Researcher: A proline stands out at this site, just after a cysteine, where a loop runs into a helix. The target is a sulfurtransferase TusA family protein from a Nitrospinota bacterium, and the design is a 93-residue minibinder.

Target sequence: MVGQTPATIADKFIDISNEVCPMSFVLTKLAIEELADGQVLELVCGAGDPVRNISIQLKDEGHTIINVKREGEKHFRLQIRKNN

Starting binder: SLSPREIRRILVRIARAMPEQFKDIIRWLKEQLRNYPVLANIMQELLDDFDPERVARTFVDIGKIYERTGQPGEKLVKRVTLRLVEFYLFMNQ

Computed backbone of the complex, before any changes:
Amino acid sequence: MVGQTPATIADKFIDISNEVCPMSFVLTKLAIEELADGQVLELVCGAGDPVRNISIQLKDEGHTIINVKREGEKHFRLQIRKNN
Amino acid sequence: SLSPREIRRILVRIARAMPEQFKDIIRWLKEQLRNYPVLANIMQELLDDFDPERVARTFVDIGKIYERTGQPGEKLVKRVTLRLVEFYLFMNQ
Repeated sequence: MVGQTPATIADKFIDISNEVCPMSFVLTKLAIEELADGQVLELVCGAGDPVRNISIQLKDEGHTIINVKREGEKHFRLQIRKNN
Repeated sequence: SLSPREIRRILVRIARAMPEQFKDIIRWLKEQLRNYPVLANIMQELLDDFDPERVARTFVDIGKIYERTGQPGEKLVKRVTLRLVEFYLFMNQ
């Protein structure tokens, strides 16, 4: 049985599952700023408002969410491709 | 682009509205700046007597030092300052 979306090898990883705004916002922006165009950030965040807000933030900035995986009841793992 | 005065006003608003969360950022900065003892001490002093106006002025002033000198510790503080401004703008749309 094949999984829903195959994982891509990420260039950078952050875990913000224990962070709230503005820290979560700042750390995400700092991480993606360090990537070159086309590179992939992997992040772990909370379900509900955190994953929704992070998703809106990243899409507003023009980046692509290429993979989303729920991890347990409380967390999501996202992979984001940086677009300039 | 926003002027230093506008950036300072935004930082004051964030620090007044979310003081404990701003302190979390200052504590994180102190740890990231452990190899830059002057800057780490400045962060500790802001934690010891937290005042939104002084915090905002200090962050802006460190950013100005970065613009003049290019130093890596000050660069991190400037980057964080700009991301806090973006956070404020995002929240107020």

How do they meet?

Modeller: The binder's second and fifth helices lie against the target's proline, P22, and the hydrophobic residues M23, F25, V26, L27 and L30, with charged K29 and E33 alongside. All structures and binding effects here come from computation, not measurement. Every edit is to the binder, and each variant is compared with the baseline, the best design so far.

Researcher: What does Q21F/L84V do?

Modeller: Predicted binding is reduced. In the binder's second helix, F21 extends beyond target P22 to M23 and V26. In the fifth, however, V84 gives up leucine's contact with P22 and only grazes V26. The shorter side chain may cost more than the new ring supplies.

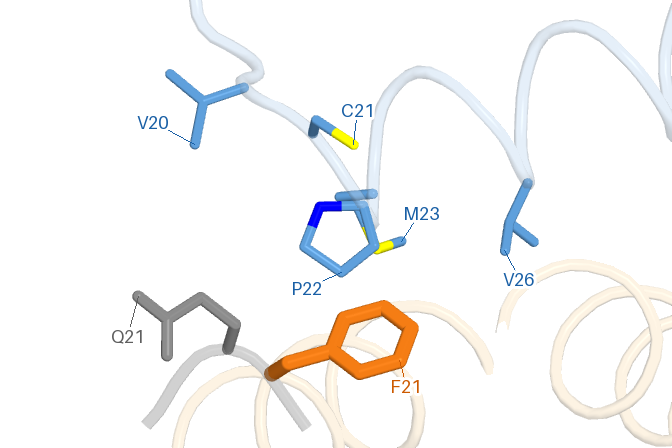
Q21F is shown near target P22, M23 and V26, with the old side chain gray, the new one orange and target residues blue. Here and below, any dashes link polar atoms that lie close in one sampled model; the text follows the consensus of the predictions, so the two can differ.

Researcher: And L84W/E86Q?

Modeller: This variant also has reduced predicted binding. W84 keeps target P22 but loses V26. Q86 stays against target F25 and hydrogen-bonds to E61, whose negative charge lay near the glutamate's, but it forfeits the salt bridge to K29. Either loss could be responsible.

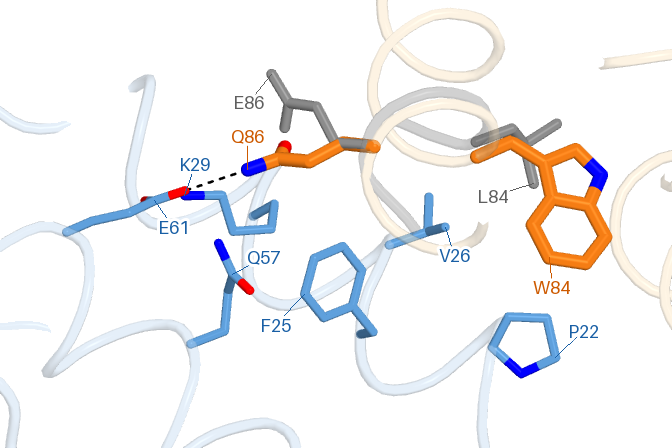
E86Q and L84W appear with target P22, F25, V26, K29 and E61.

Researcher: What about I25Y/R83H?

Modeller: Predicted binding is sharply reduced. Binder Y25 shifts from target P22 toward V26, and binder M18 and Q21 lose P22 too. H83 replaces arginine's salt bridge to target E33 with a hydrogen bond. Uncovering the proline plausibly contributes.

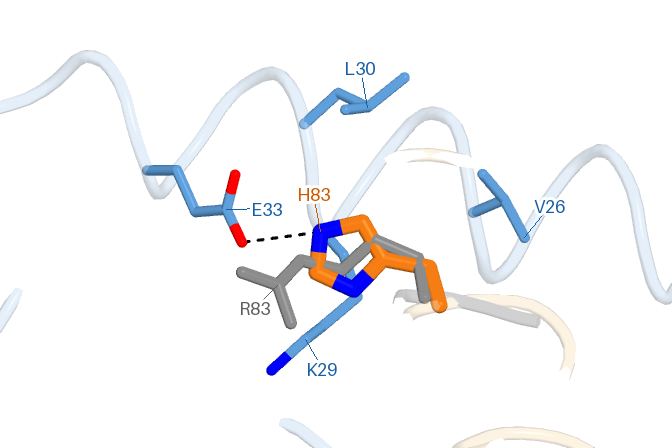
R83H is drawn beside target V26, K29, L30 and E33.

Researcher: How does R79A/E86W fare?

Modeller: Predicted binding is greatly reduced, and the model cannot place the binder reliably. In the baseline, R79 pairs with target E33 and E34, and E86 with target K29. Neither replacement can form a salt bridge, a possible cause, though there are no trustworthy new contacts to examine.

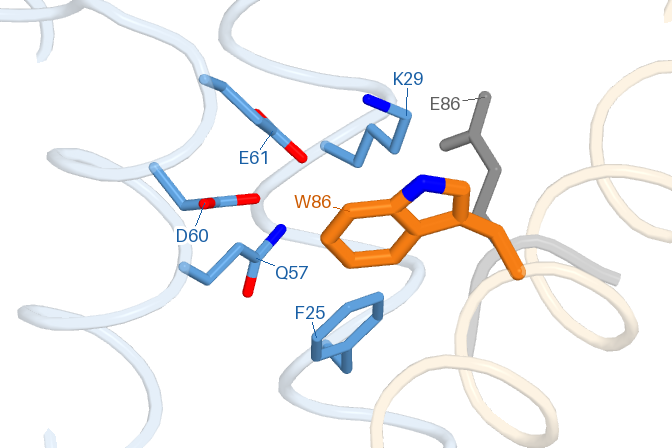
E86W is shown with target F25, K29, Q57, D60 and E61.

Researcher: Suppose Q21F/R83H are combined?

Modeller: Again, predicted binding is much reduced. Binder F21 adds target M23, but H83 loses V26 and the E33 salt bridge, while binder R79 comes off target L30. Both histidine variants fare badly, which casts suspicion on it without isolating it.

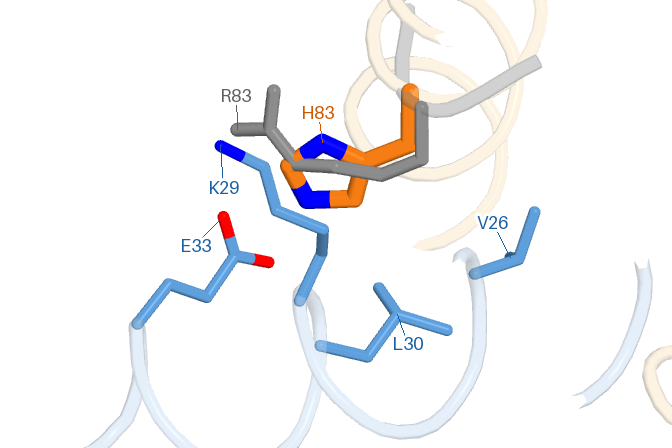
Target V26, K29, L30 and E33 surround R83H.

Researcher: What follows from K64E/F87Y?

Modeller: Predicted binding is essentially unchanged. Position 64, in the binder's fourth helix, makes no lasting target contact with either charge. Y87 covers target C21, P22 and F25 just as phenylalanine does, so the added hydroxyl appears tolerated. The baseline stays.

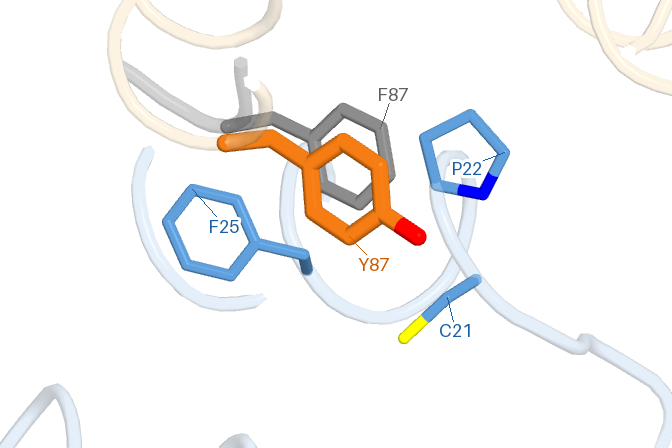
F87Y appears against target C21, P22 and F25.

Researcher: And E86H/F90I?

Modeller: The pair leaves predicted binding heavily reduced. H86 retains target F25 without the K29 salt bridge. Near the binder's end, I90 also retains F25 but lacks phenylalanine's reach to target I56 and Q57. Charge pairing and coverage shrink together, so their shares are unclear.

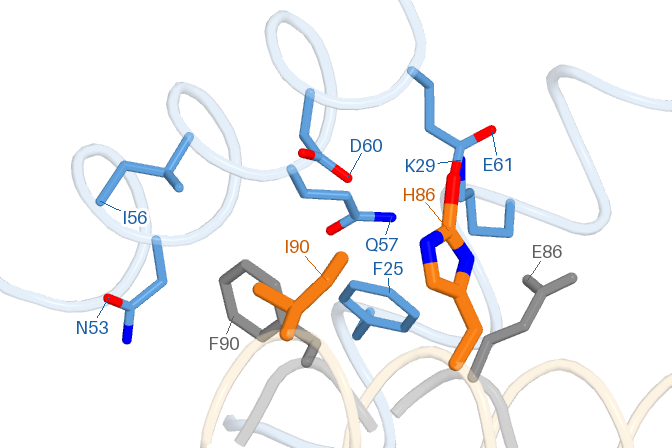
F90I and E86H are drawn with target F25, K29, I56 and Q57.

Researcher: What does M18L/F90W give?

Modeller: Predicted binding is about unchanged. L18, in a binder loop, only brushes target P22, where methionine rests against it. W90 preserves target F25, I56 and Q57 and adds a hydrogen bond to D60. A gain may offset a loss, or both may matter little. Neither edit is kept.

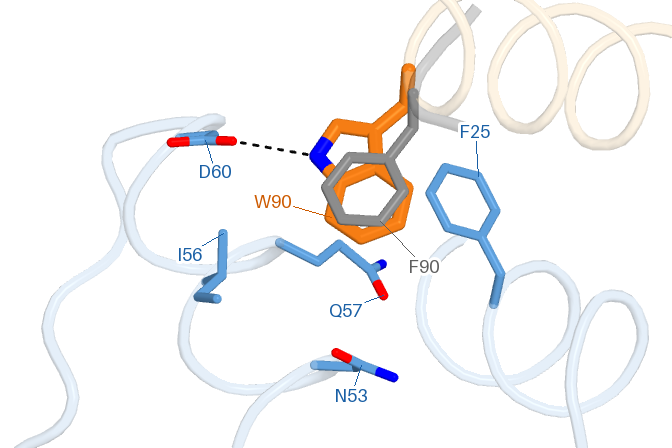
F90W is shown beside target F25, I56, Q57 and D60.

Researcher: How about R83I/M91Q?

Modeller: Predicted binding is improved. Binder R83 pairs with target E33 but brings its positive charge close to K29. I83 gives up that salt bridge, removes the repulsion and adds target F25 to its contacts with V26, K29 and L30. A branched hydrocarbon seems to suit this largely nonpolar surface. Position 91 has no consistent contact before or after, making I83 the likelier cause. Both edits enter the baseline.

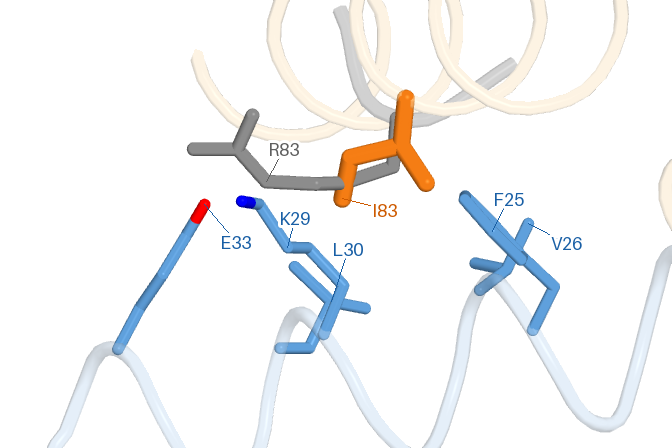
R83I appears among target F25, V26, K29, L30 and E33.

Researcher: From that baseline, what does Q21L/I83V do?

Modeller: Predicted binding is reduced by a wide margin. Binder L21 keeps target P22 and adds V20, while V83, one carbon shorter than isoleucine, no longer reaches target L30. That gap may matter, as may losing the polar glutamine; the contact changes alone look small for such a drop.

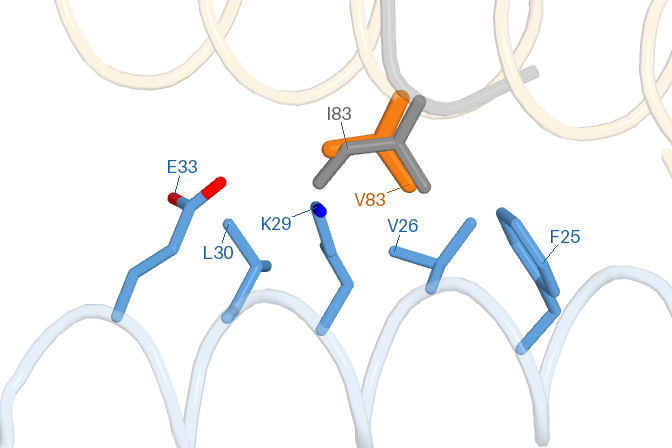
I83V is drawn with target F25, V26, K29 and L30.

Researcher: And E86G/F90Y?

Modeller: Here predicted binding is reduced. G86 has no side chain to meet target F25 or K29, and glycine tends to destabilize helices. Y90 retains only target Q57, losing F25 and I56, so an aromatic ring alone does not guarantee the same fit.

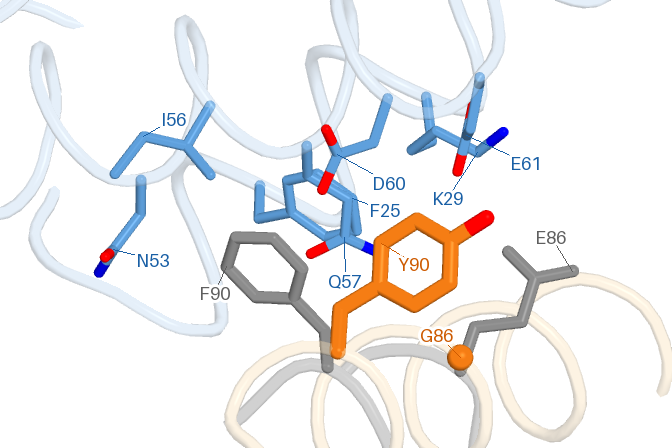
F90Y and E86G are shown near target F25, K29, I56 and Q57.

Researcher: What happens with D24T/I83L?

Modeller: The result is reduced predicted binding. Binder T24 settles against target M23, which aspartate only skims. L83 loses target F25, and neighbouring binder L84 loses V26. Leucine is isoleucine's size but branches farther from the backbone, suggesting that shape matters here.

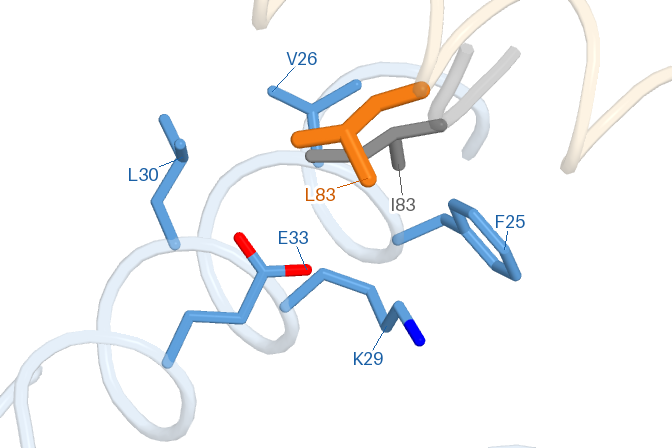
I83L appears beside target F25, V26, K29 and L30.

Researcher: What of E86D/F90T?

Modeller: Predicted binding is reduced relative to the baseline. D86 preserves the salt bridge to target K29 but no longer touches F25. T90 hydrogen-bonds to target Q57 while losing F25 and I56. These polar links apparently cannot make up for the missing nonpolar contact.

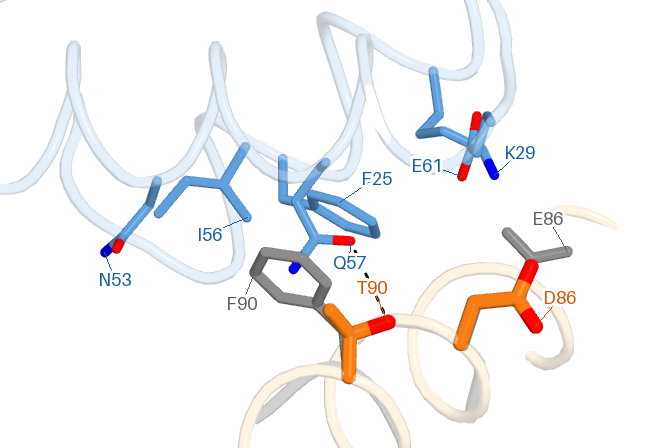
E86D and F90T are drawn with target F25, K29, I56 and Q57.

Researcher: And M18L/I25E?

Modeller: Predicted binding is strongly reduced. Binder L18 and E25 both lose target P22, although E25 touches V26 and hydrogen-bonds to the M23 backbone. Binder E86 and F90 also leave target F25. M18L appears earlier in a neutral pair, so the new charge on a hydrophobic patch is the likelier problem.

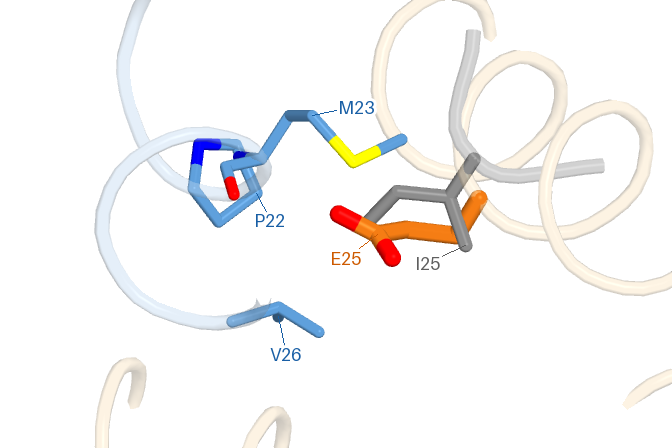
I25E is shown against target P22, M23 and V26.

Researcher: How does L84R/E86D compare?

Modeller: Predicted binding is drastically reduced, with no dependable binding arrangement. Arginine puts a charge where leucine meets target P22 and V26. Since the other E86D variant still docks, I suspect R84 more.

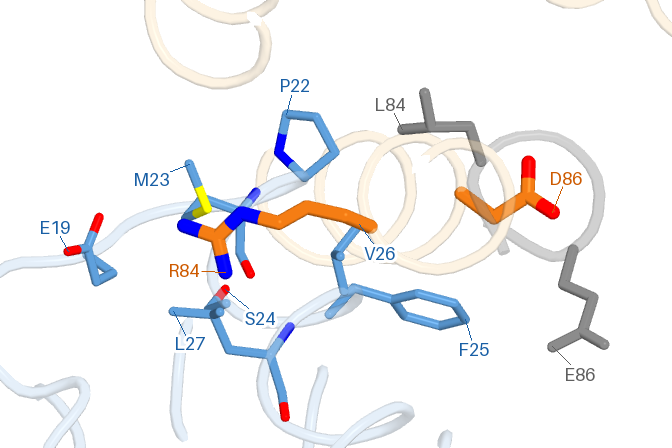
L84R and E86D, laid onto the earlier design's pose, appear near target P22, F25 and V26.

Researcher: What about L84E/F87Y?

Modeller: Predicted binding is again severely reduced, and the binder's placement is uncertain. F87Y seems tolerated earlier, which points to E84. The nonpolar surface of target P22 and V26 probably disfavors a charge of either sign.

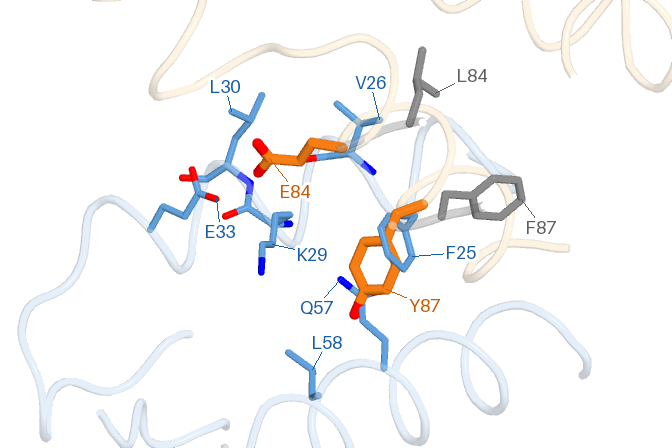
F87Y and L84E, overlaid on the earlier design's pose, are drawn with target F25, V26, K29 and L30.

Researcher: What does R34K/F87W do?

Modeller: This variant shows improved predicted binding. Binder position 34 lies in a loop, with no sustained target contact either way. W87 meets the same target C21, P22 and F25 as phenylalanine, and its broader ring may cover them more fully. Elsewhere, binder L76 gains target L30 while F90 loses F25. Tryptophan is the likelier contributor, though not isolated, and both edits join the baseline.

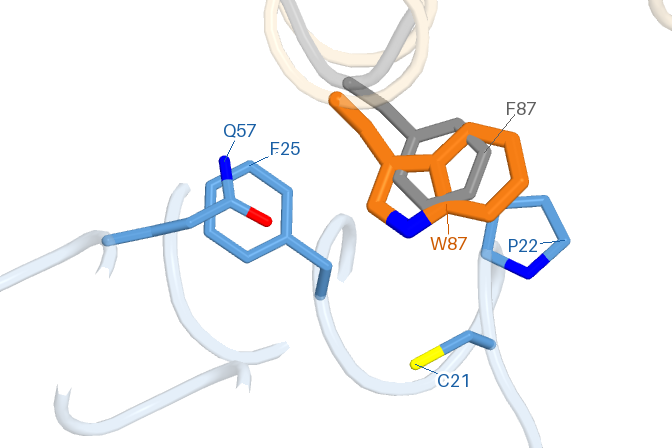
F87W is shown with target C21, P22, F25 and Q57.

Researcher: And W28L/I83W on that baseline?

Modeller: Predicted binding is greatly reduced. Binder L28 still meets target M23, L27 and L30, with a smaller surface. W83 shifts toward target E33, abandoning F25 and V26, and binder L84 loses V26 too. The bulky ring may disturb the fit, despite new binder contacts with target N53.

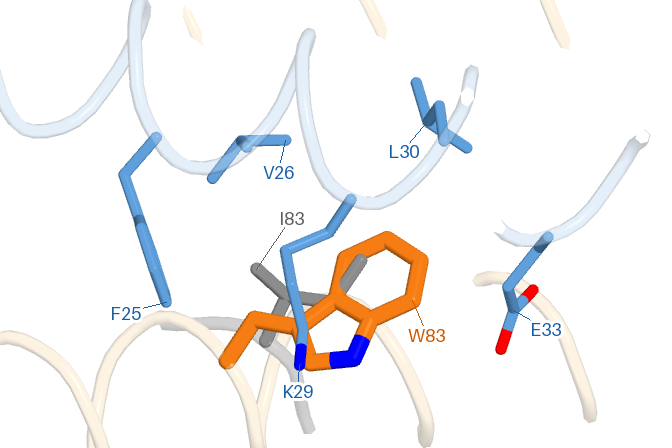
I83W appears among target F25, V26, K29, L30 and E33.

Researcher: How does I83E/F90D fare?

Modeller: Predicted binding is far reduced. E83 loses target F25 and L30 and places a negative charge near E33. D90 gives up phenylalanine's contacts with target I56, Q57 and D60, only glancing off F25. Both edits trade hydrophobic surface for charge near acidic target residues, a likely mismatch.

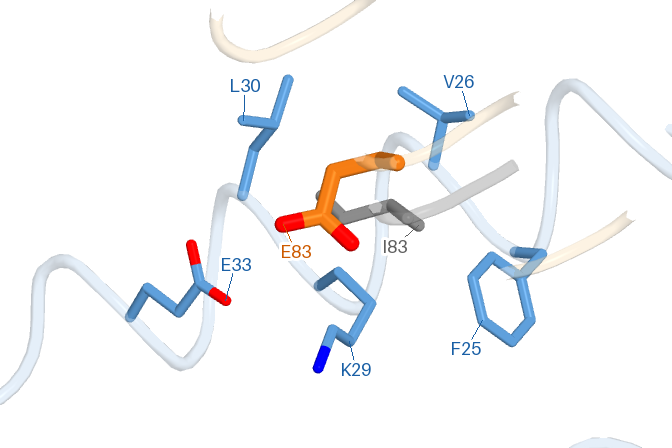
I83E is drawn beside target F25, V26, K29, L30 and E33.

Researcher: Which design comes out best overall?

Modeller: The one carrying R34K/R83I/F87W/M91Q. Its predicted binding is much improved over the start, and its interface is confidently modelled, including a hydrogen bond from binder Q91 to target Q57.

Final binder: SLSPREIRRILVRIARAMPEQFKDIIRWLKEQLKNYPVLANIMQELLDDFDPERVARTFVDIGKIYERTGQPGEKLVKRVTLILVEWYLFQNQ

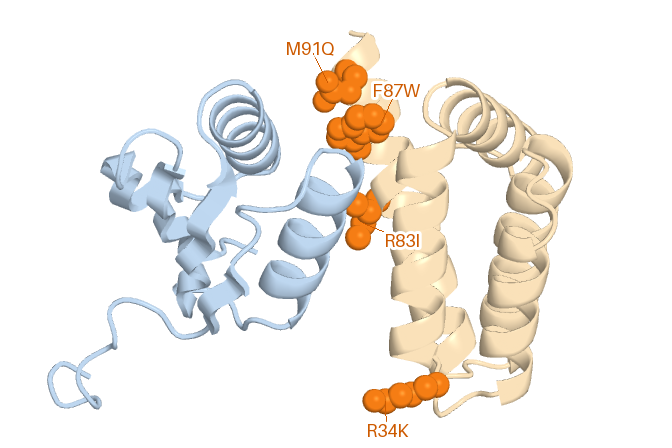
The whole final complex shows the target pale blue, the binder pale orange and side chains that differ from the start as orange spheres.

Researcher: What does this target want from a binder?

Modeller: The predictions favor close hydrophobic coverage of target P22, M23, F25, V26 and L30. On the binder's fifth helix, that means isoleucine at 83, leucine at 84 and an aromatic at 87, preferably tryptophan, with phenylalanine or perhaps tryptophan at 90 reaching target I56 and Q57. Binder M18, Q21, I25 and W28 cover the stretch from target P22 to L30. At the edge, binder R79 pairs with target E33, while binder E86 both pairs with target K29 and touches F25.

Because the edits come in pairs, each preference is an inference. The predictions argue against charges at binder positions 25, 83 and 84, changes to the size or branching of I83 and L84, small side chains at 90, and giving up the edge salt bridges.